Interface mutations in a nanobody against a Photobacterium kishitanii nucleotide dehydratase

The nanobody covers a surface of loops, helices and strand residues on the S-adenosylmethionine-dependent nucleotide dehydratase of Photobacterium kishitanii. All structures and effects on binding described here come from computation, not experiment.

Target sequence: MSIQELVINFHMTETCNFRCEYCYATWDSNNSQQELHHSYSNIKELITKTANYFLNDNPIKQKLGYKTVRLNFAGGEPVMLGSRFIKAILLAKSLGLNTSLITNGHLLTNTIVSKISPQLDMLEISFDTADHLLADSIGRVDRKKNWLSPQRLKEIVSNYRQSNPCGMVKINTVVNKYNWEETLTATITRIMPDKWKILRVLPVYSDSLCVTQEQYNLIKNNMA

Starting nanobody: QVQLQESGGGLVQPGGSLRLSCAASGSISLIEAMGWYRQAPGKQREQVATINNRGRTNYADSVKGRFTISRDNAKNTVYLQMNSLKPEDTAVYYCNAWIRPPYEPLTQSWGQGTQVTVSS

Co-folded model of the target and the binder:
């Protein structure tokens, strides 16, 4: 079996500006020592070692036959690291890694987007609802109840594409009990992402937001 | 390593139309997007329109609805159809290509430019 691209997920921090019930990252308010990845020196060392190992001949490359390596910037919310996050993307690209970001999008200013986009091969934005009340119910708001609006999502994508016409845009939508009847097609059509990934809530963190297979299938049919 | 040849510029009256062409040659398999930029005297070069290998287009606000970028993959050529031309569209128009060498950041290759003049 041969894969074209090896994807390495880089969880930069456990810290996030949202408190979603179904977030895949673990939150720990007292774990400042384990957040040593916030030091740019440690981030730089890890990225450099990752590039050196995976971009050169190694047993995993011999077995899997991958031709490229993509470092996917993830975690809680990577944008919260500020300048360290920006430097990390630029470094990864300069070392020959392809780059991607999974983000809730809320902290992406036009300045940040302009700085990272030329060196960011894929932008994945989590977008679960076009309705502010549903976003609040799901927990996709900051402490002041601000959210990622459909209009702001469109602006971020437009700025990204202007700065990097080759860039790939993915939208990730997590289906849950609040949004399973919502139709996002109009919003997604205005953005025209290269991929729209629809995910079910995993019961690992909370059953209260799960949907049935039948509800999930209905949403996929409505969103196709 | 990629060569770009523009054509189609000229003098046109306000409200008129022109169609620019840009043919790519050389290492064309490395091209991931092509586009048009313009530079008026005394101003910085600005992006006008782009089209990538997946067909995604992007336009400057000043040309939306008037200009259309398109691509002929068989000829490795992009076109810029410019309608409802205004004097402020007067500029040298440059074709560019976005090139992705393996394991390297995107780079850009540029054509020599073609003059578009909109004057009564």
């Amino acid at each position: 079996m041969s894969i074209q691209e090896l994807v390495i997920n880089f969880h930069m921090t456990e810290t996030c500006n949202f408190r979603c019930e179904y977030c895949y990252a673990t939150w720990d308010s007292n774990n400042s020592q384990q957040e040593l990845h916030h030091s740019y020196s440690n981030i730089k060392e890890l990225i450099t070692k990752t590039a050196n190992y995976f971009l050169n001949d190694n047993p995993i490359k011999q077995k899997l036959g991958y031709k490229t390596v993509r470092l996917n910037f993830a975690g809680g919310e990577p944008v919260m690291l500020g300048s360290r996050f920006i430097k990390a993307i630029l470094l990864a690209k300069s070392l020959g890694l392809n780059t991607s970001l999974i983000t809730n999008g809320h902290l992406l200013t036009n300045t940040i987007v302009s700085k990272i986009s030329p060196q960011l091969d894929m932008l994945e934005i989590s977008f679960d609802t076009a309705d502010h009340l549903l976003a609040d119910s799901i927990g996709r708001v900051d402490r002041k109840k601000n959210w990622l609006s459909p209009q702001r999502l469109k602006e971020i994508v437009s700025n990204y594409r202007q700065s990097n016409p080759c860039g790939m845009v993915k939208i990730n939508t997590v289906v849950n009990k609040y949004n399973w009847e919502e139709t996002l097609t109009a919003t997604i059509t205005r953005i025209m992402p290269d991929k729209w990934k629809i995910l079910r809530v995993l019961p690992v963190y909370s059953d209260s937001l799960c949907v049935t297979q039948e509800q999930y299938n209905l949403i996929k049919n409505n969103m196709a | 390593q990629v060569q770009l040849q523009e054509s189609g510029g000229g003098l046109v009256q306000p409200g008129g139309s022109l169609r620019l062409s840009c043919a790519a040659s050389g290492s064309i398999s490395l091209i991931e997007a092509m586009g048009w930029y313009r530079q008026a005297p005394g101003k910085q070069r600005e992006q006008v329109a782009t089209i990538n290998n997946r067909g995604r287009t992007n336009y400057a606000d000043s040309v939306k609805g008037r200009f259309t970028i398109s691509r002929d993959n068989a000829k490795n050529t992009v076109y810029l159809q410019m309608n409802s031309l205004k004097p402020e569209d007067t500029a040298v128009y440059y074709c560019n290509a976005w090139i992705r060498p393996p394991y390297e950041p995107l780079t850009q290759s540029w054509g020599q430019g073609t003059q578009v003049t909109v004057s009564s």

The binder initially meets the target loop around Pro165 and Cys166 with all three CDRs, while CDR2 also reaches Asp194 and CDR3 reaches Asp121. Numbering is sequential along each chain and follows no antibody scheme. Each step mutates the incumbent, the best design so far.

Step 1. Four binder residues change: arginine 54 to histidine, arginine 56 to phenylalanine, tryptophan 98 to phenylalanine and arginine 100 to glycine. On the target, Arg54 and Arg100 form salt bridges with Asp194 and Asp121 respectively, Arg56 lies against Arg161 and Met192, and Trp98 covers Pro165 and Cys166. Following these mutations, predicted binding is severely impaired. No reliable pose emerges; losing both salt bridges is a plausible but unisolated cause.

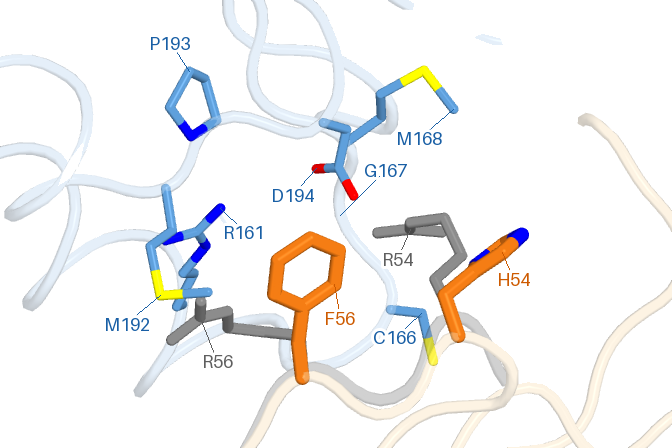
Arginine 54 to histidine and arginine 56 to phenylalanine, overlaid on the earlier pose near Arg161 and Asp194, with old side chains gray, new ones orange and target residues blue. Dashes in these pictures mark polar contacts in a single prediction; the description keeps to bonds found in a majority of the models.

Step 2. Arginine 54 to proline replaces a CDR2 side chain that pairs with the target's Asp194, touches Met168 and hydrogen-bonds to the backbone of Cys166 and Gly167. With proline present, the modelled hold loosens. Pro54 makes no lasting contact, probably because it lacks the reach, charge and hydrogen-bond donors of arginine.

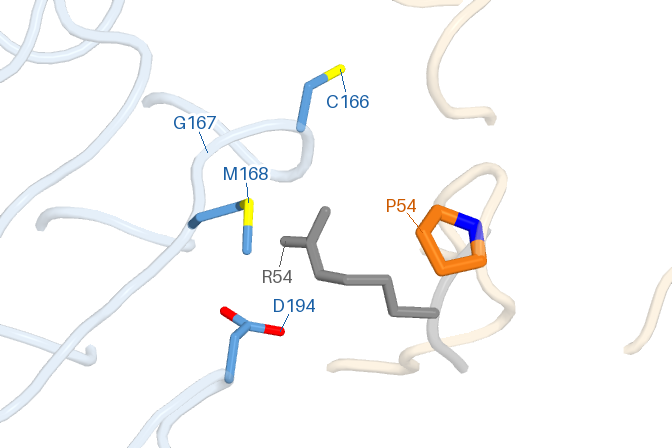
Arginine 54 to proline, beside the target's Cys166, Gly167 and Asp194.

Step 3. Glutamate 32 to serine and arginine 56 to tyrosine alter residues that rest on the target's Cys166 and on Arg161 and Met192, respectively. Set against the incumbent, the variant is inferior in predicted binding. Its placement is uncertain, and neither mutation can be singled out.

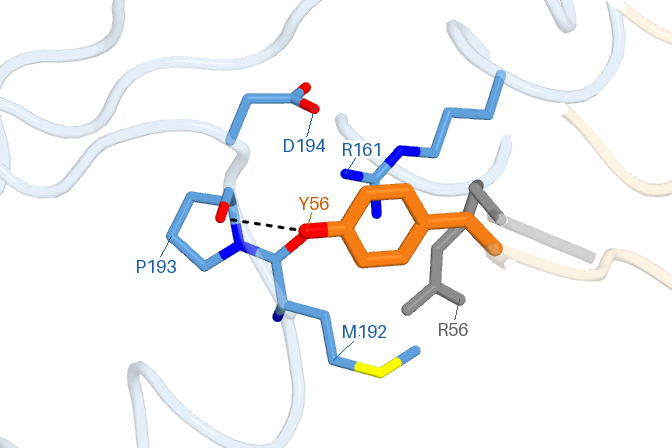
Arginine 56 to tyrosine, near the target's Arg161, Met192 and Asp194.

Step 4. Arginine 56 to serine removes a positive charge from beside the target's Arg161. The complex shows improved computed binding and becomes the incumbent. Ser56 hydrogen-bonds to the target's Asp194, and the binder's Asn58 gains hydrogen bonds to Ser158, although Tyr103 leaves the target's Gly96. A small polar residue probably relieves repulsion and lets CDR2 settle closer.

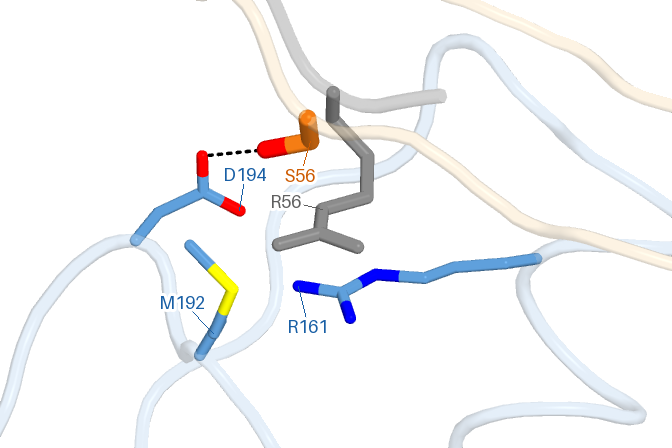
Arginine 56 to serine, near the target's Arg161, Met192 and Asp194.

Step 5. Leucine 30 to glycine in CDR1 accompanies tyrosine 103 to alanine, glutamate 104 to glutamine and leucine 106 to isoleucine in CDR3. Only Leu106 has a steady contact beforehand, with the target's Cys166. The predicted hold tightens, and all four mutations are carried forward. Ile106 packs against the target's Pro118 and Asn164 and forms a backbone-to-backbone hydrogen bond with Pro118. The binder's Pro105 reaches Gln119, and Trp98 exchanges Cys166 for Ser163. Gly30 makes no contact, while Ala103 and Gln104 only graze the target. CDR3 appears to reseat, though this step cannot apportion credit.

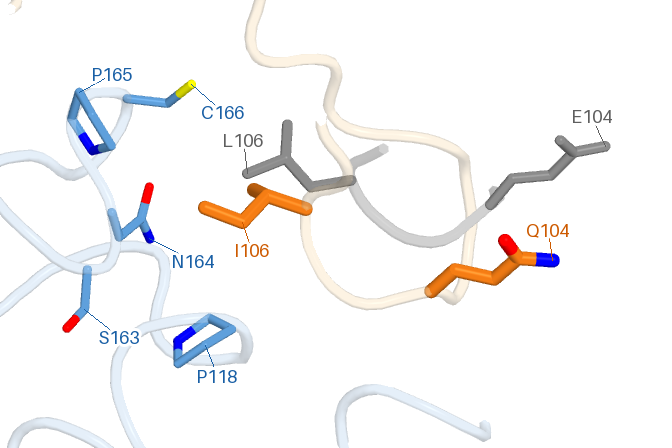
Leucine 106 to isoleucine and glutamate 104 to glutamine, with the target's Pro118, Asn164 and Cys166.

Step 6. Arginine 100 to glutamine neutralizes a CDR3 residue that pairs with the target's Asp121 but also lies near the like-charged Lys93. Compared with the incumbent, modelled binding is inferior. Gln100 only brushes Lys93, Asp121 and Asn164, suggesting that the salt bridge is worth more than the repulsion costs.

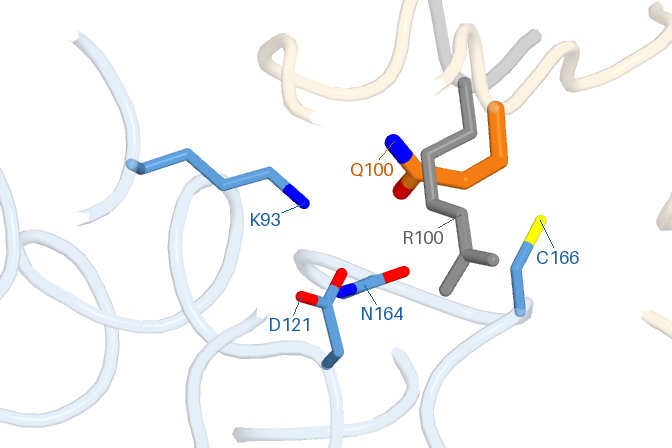
Arginine 100 to glutamine, near the target's Lys93 and Asp121.

Step 7. Tryptophan 98 to threonine removes the CDR3 ring that lies on the target's Ser163 and Pro165. Following the mutation, predicted binding is greatly impaired. Thr98 touches Cys166 instead, and the binder's framework residue Gln47 loses its hydrogen bond to the Gln162 backbone. Threonine is probably too small to cover the proline as the broad indole does.

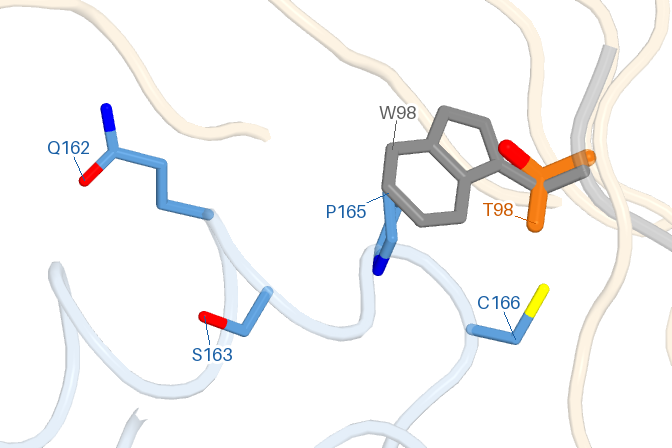
Tryptophan 98 to threonine, beside the target's Ser163, Pro165 and Cys166.

Step 8. Isoleucine 99 to lysine changes a residue with no stable target contact, and alanine 103 to tyrosine restores a ring where alanine skims the target's Lys93, Ser94 and Gly96. With both present, the hold is expected to tighten, and the variant becomes the incumbent. Tyr103 packs against the target's Leu95 and Gly96, while Lys99 makes no steady contact. The binder's Asn58 adds packing on Ser158, and Trp98 leaves Ser163. The ring is the likelier contributor, but it is not tested alone.

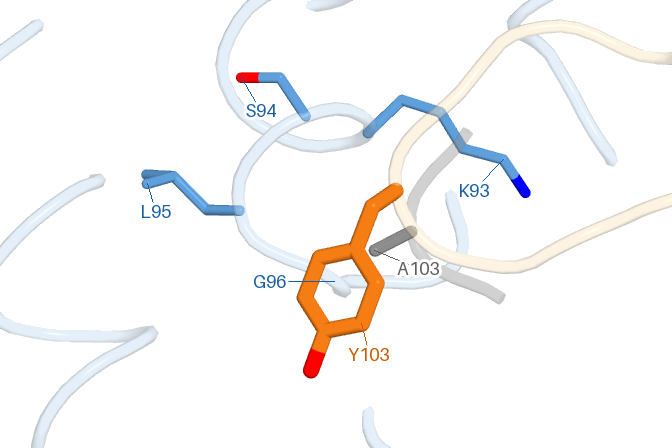
Alanine 103 to tyrosine, beside the target's Leu95 and Gly96.

Step 9. Threonine 50 to valine swaps a hydroxyl for a methyl group in a CDR2 residue resting on the target's Pro165. Predicted binding is essentially indistinguishable from that of the incumbent, which is kept. Val50 preserves the contact, although the binder's Ser56 loses its hydrogen bond to Asp194. Shape seems to matter more here than the hydroxyl.

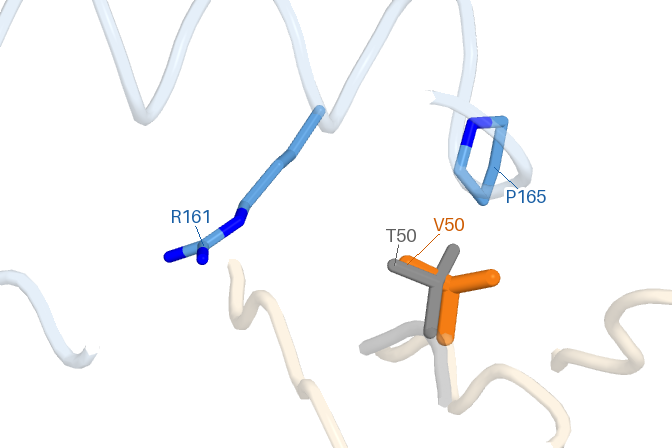
Threonine 50 to valine, beside the target's Arg161 and Pro165.

Step 10. The mutations are threonine 50 to glutamine, asparagine 58 to lysine, tyrosine 103 to phenylalanine and isoleucine 106 to leucine. In order, the old residues contact the target's Pro165, Ser158 and Arg161, Leu95 and Gly96, and Pro118 and Asn164. The complex shows severely impaired computed binding and no dependable pose. Lys58 might be repelled by Arg161, but the effects cannot be separated.

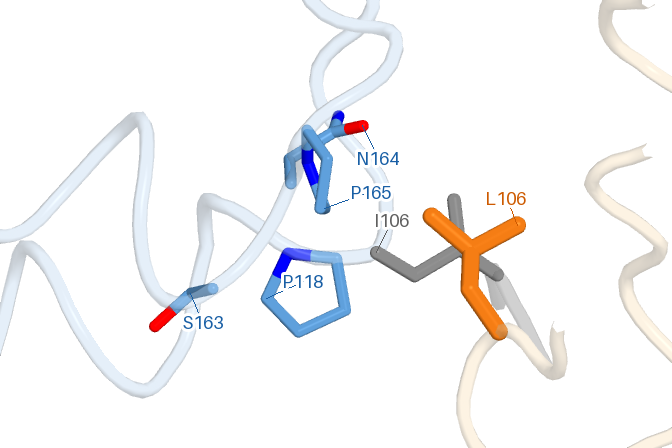
Isoleucine 106 to leucine, near the target's Pro118 and Asn164.

Step 11. Alanine 33 to glycine deletes the CDR1 methyl group that touches the target's Pro165. With glycine present, the modelled hold loosens sharply. The binder cannot be placed with confidence, so the reason is conjectural: glycine may leave a cavity and make the backbone more flexible.

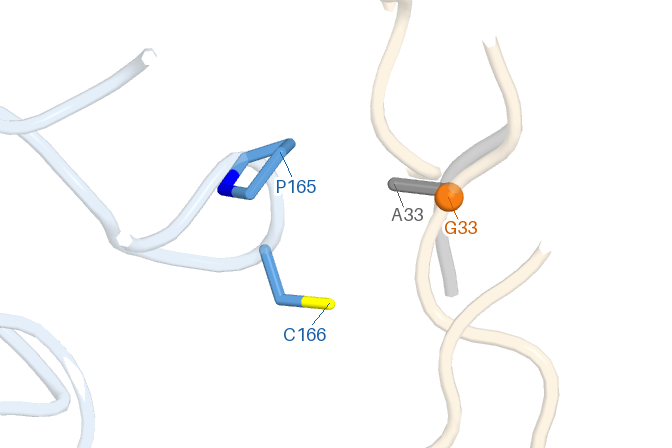
Alanine 33 to glycine, overlaid on the earlier pose beside the target's Pro165 and Cys166.

Step 12. Glutamate 32 to threonine, alanine 33 to arginine, arginine 54 to glutamate and proline 101 to serine are combined. The first three old residues engage the target's Cys166, Pro165 and Asp194 respectively, and Pro101 grazes Lys93. Against the incumbent, predicted binding is far inferior, with no reliable pose. Glu54 could repel Asp194 and Arg33 could crowd Pro165, though neither is isolated.

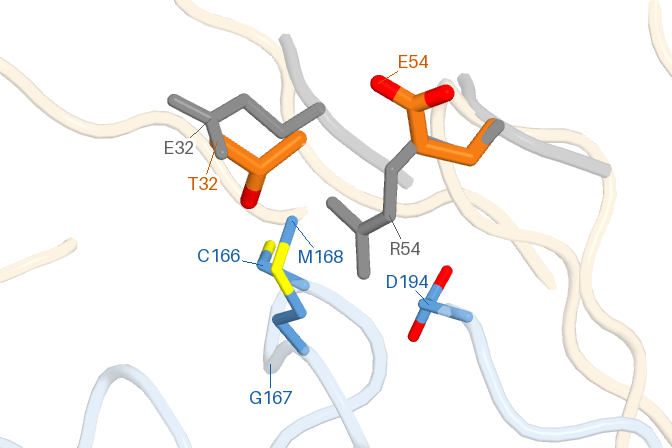
Arginine 54 to glutamate and glutamate 32 to threonine, overlaid on the earlier pose near the target's Cys166 and Asp194.

Step 13. Arginine 100 to tyrosine replaces the partner of the target's Asp121 with an aromatic ring. Following the mutation, modelled binding is greatly impaired. Tyr100 packs against and hydrogen-bonds to the target's Asn164 and Cys166, but the binder's Glu32 and Thr50 lose their packing and Gln47 its hydrogen bond. The ring appears both to forfeit the salt bridge, as glutamine does, and to disturb the surrounding fit.

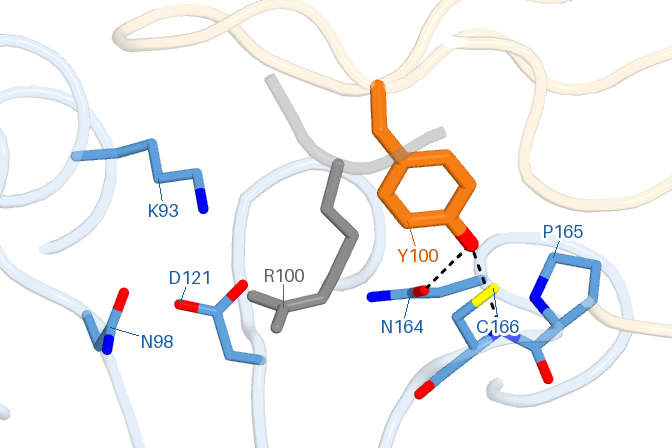
Arginine 100 to tyrosine, near the target's Asp121, Asn164 and Cys166.

Step 14. Glutamate 32 to methionine, serine 56 to arginine, tryptophan 98 to tyrosine and proline 105 to valine alter contacts with the target's Cys166, Asp194, Pro165, and Pro118 and Gln119, respectively. With all four present, the predicted hold loosens greatly, and no trustworthy pose results. Reversing step 4 probably contributes, but the other mutations may also matter.

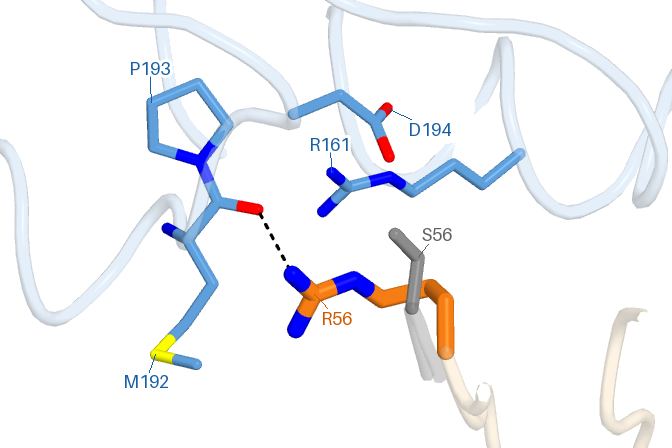
Serine 56 to arginine, near the target's Arg161 and Asp194.

Step 15. Isoleucine 106 to leucine, now alone, changes the residue that contacts the target's Pro118 and Asn164. Set against the incumbent, computed binding is inferior. Leu106 touches Asn164 and Cys166 but loses Pro118 and the backbone hydrogen bond. The binder's Pro105 also leaves Pro118 and Gln119, and Tyr103 leaves Leu95. Branching next to the backbone probably helps isoleucine position CDR3, which supports a role for it in step 5.

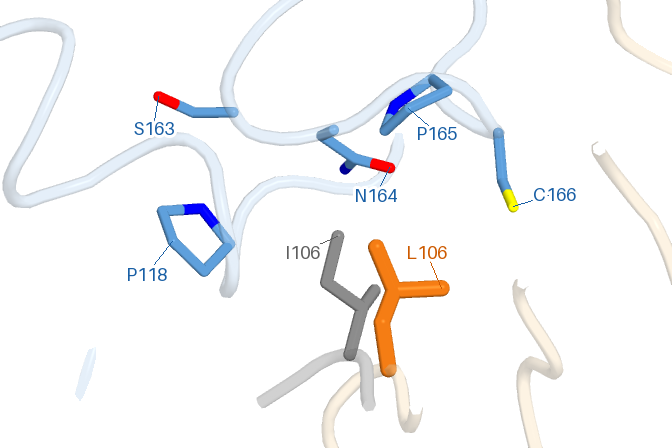
Isoleucine 106 to leucine, near the target's Pro118, Asn164 and Cys166.

The best design overall is that of step 8, with a confidently modelled interface and far better predicted binding than the start. It differs from the start at Gly30, Ser56, Lys99, Gln104 and Ile106.

Final nanobody: QVQLQESGGGLVQPGGSLRLSCAASGSISGIEAMGWYRQAPGKQREQVATINNRGSTNYADSVKGRFTISRDNAKNTVYLQMNSLKPEDTAVYYCNAWKRPPYQPITQSWGQGTQVTVSS

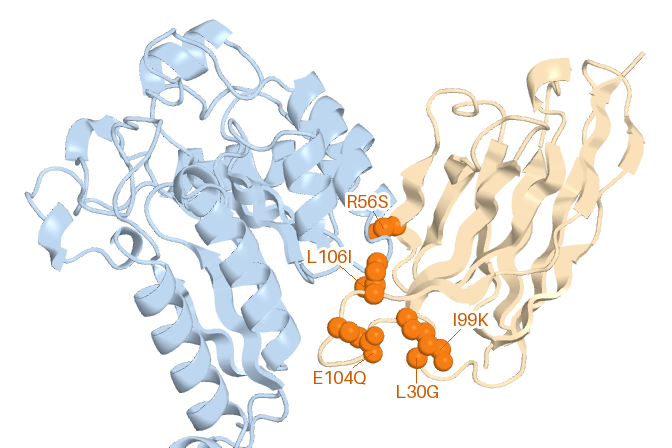
The final complex, with the target pale blue, the binder pale orange and side chains that differ from the start as orange spheres.

The predictions favor a binder that encloses the target's Pro165 with a methyl group at position 33, a large ring at 98 and a compact threonine or valine at 50. They favor arginines at 54 and 100, paired with the target's Asp194 and Asp121, and a small polar serine at 56, which leaves Asn58 hydrogen-bonded to Ser158. In CDR3 they favor isoleucine at 106 against the target's Pro118 and, less certainly, tyrosine at 103 over Leu95 and Gly96. They argue against removing either salt bridge, shrinking residue 33 or 98, placing a positive charge at 56 beside the target's Arg161, and treating leucine as equivalent to isoleucine at 106.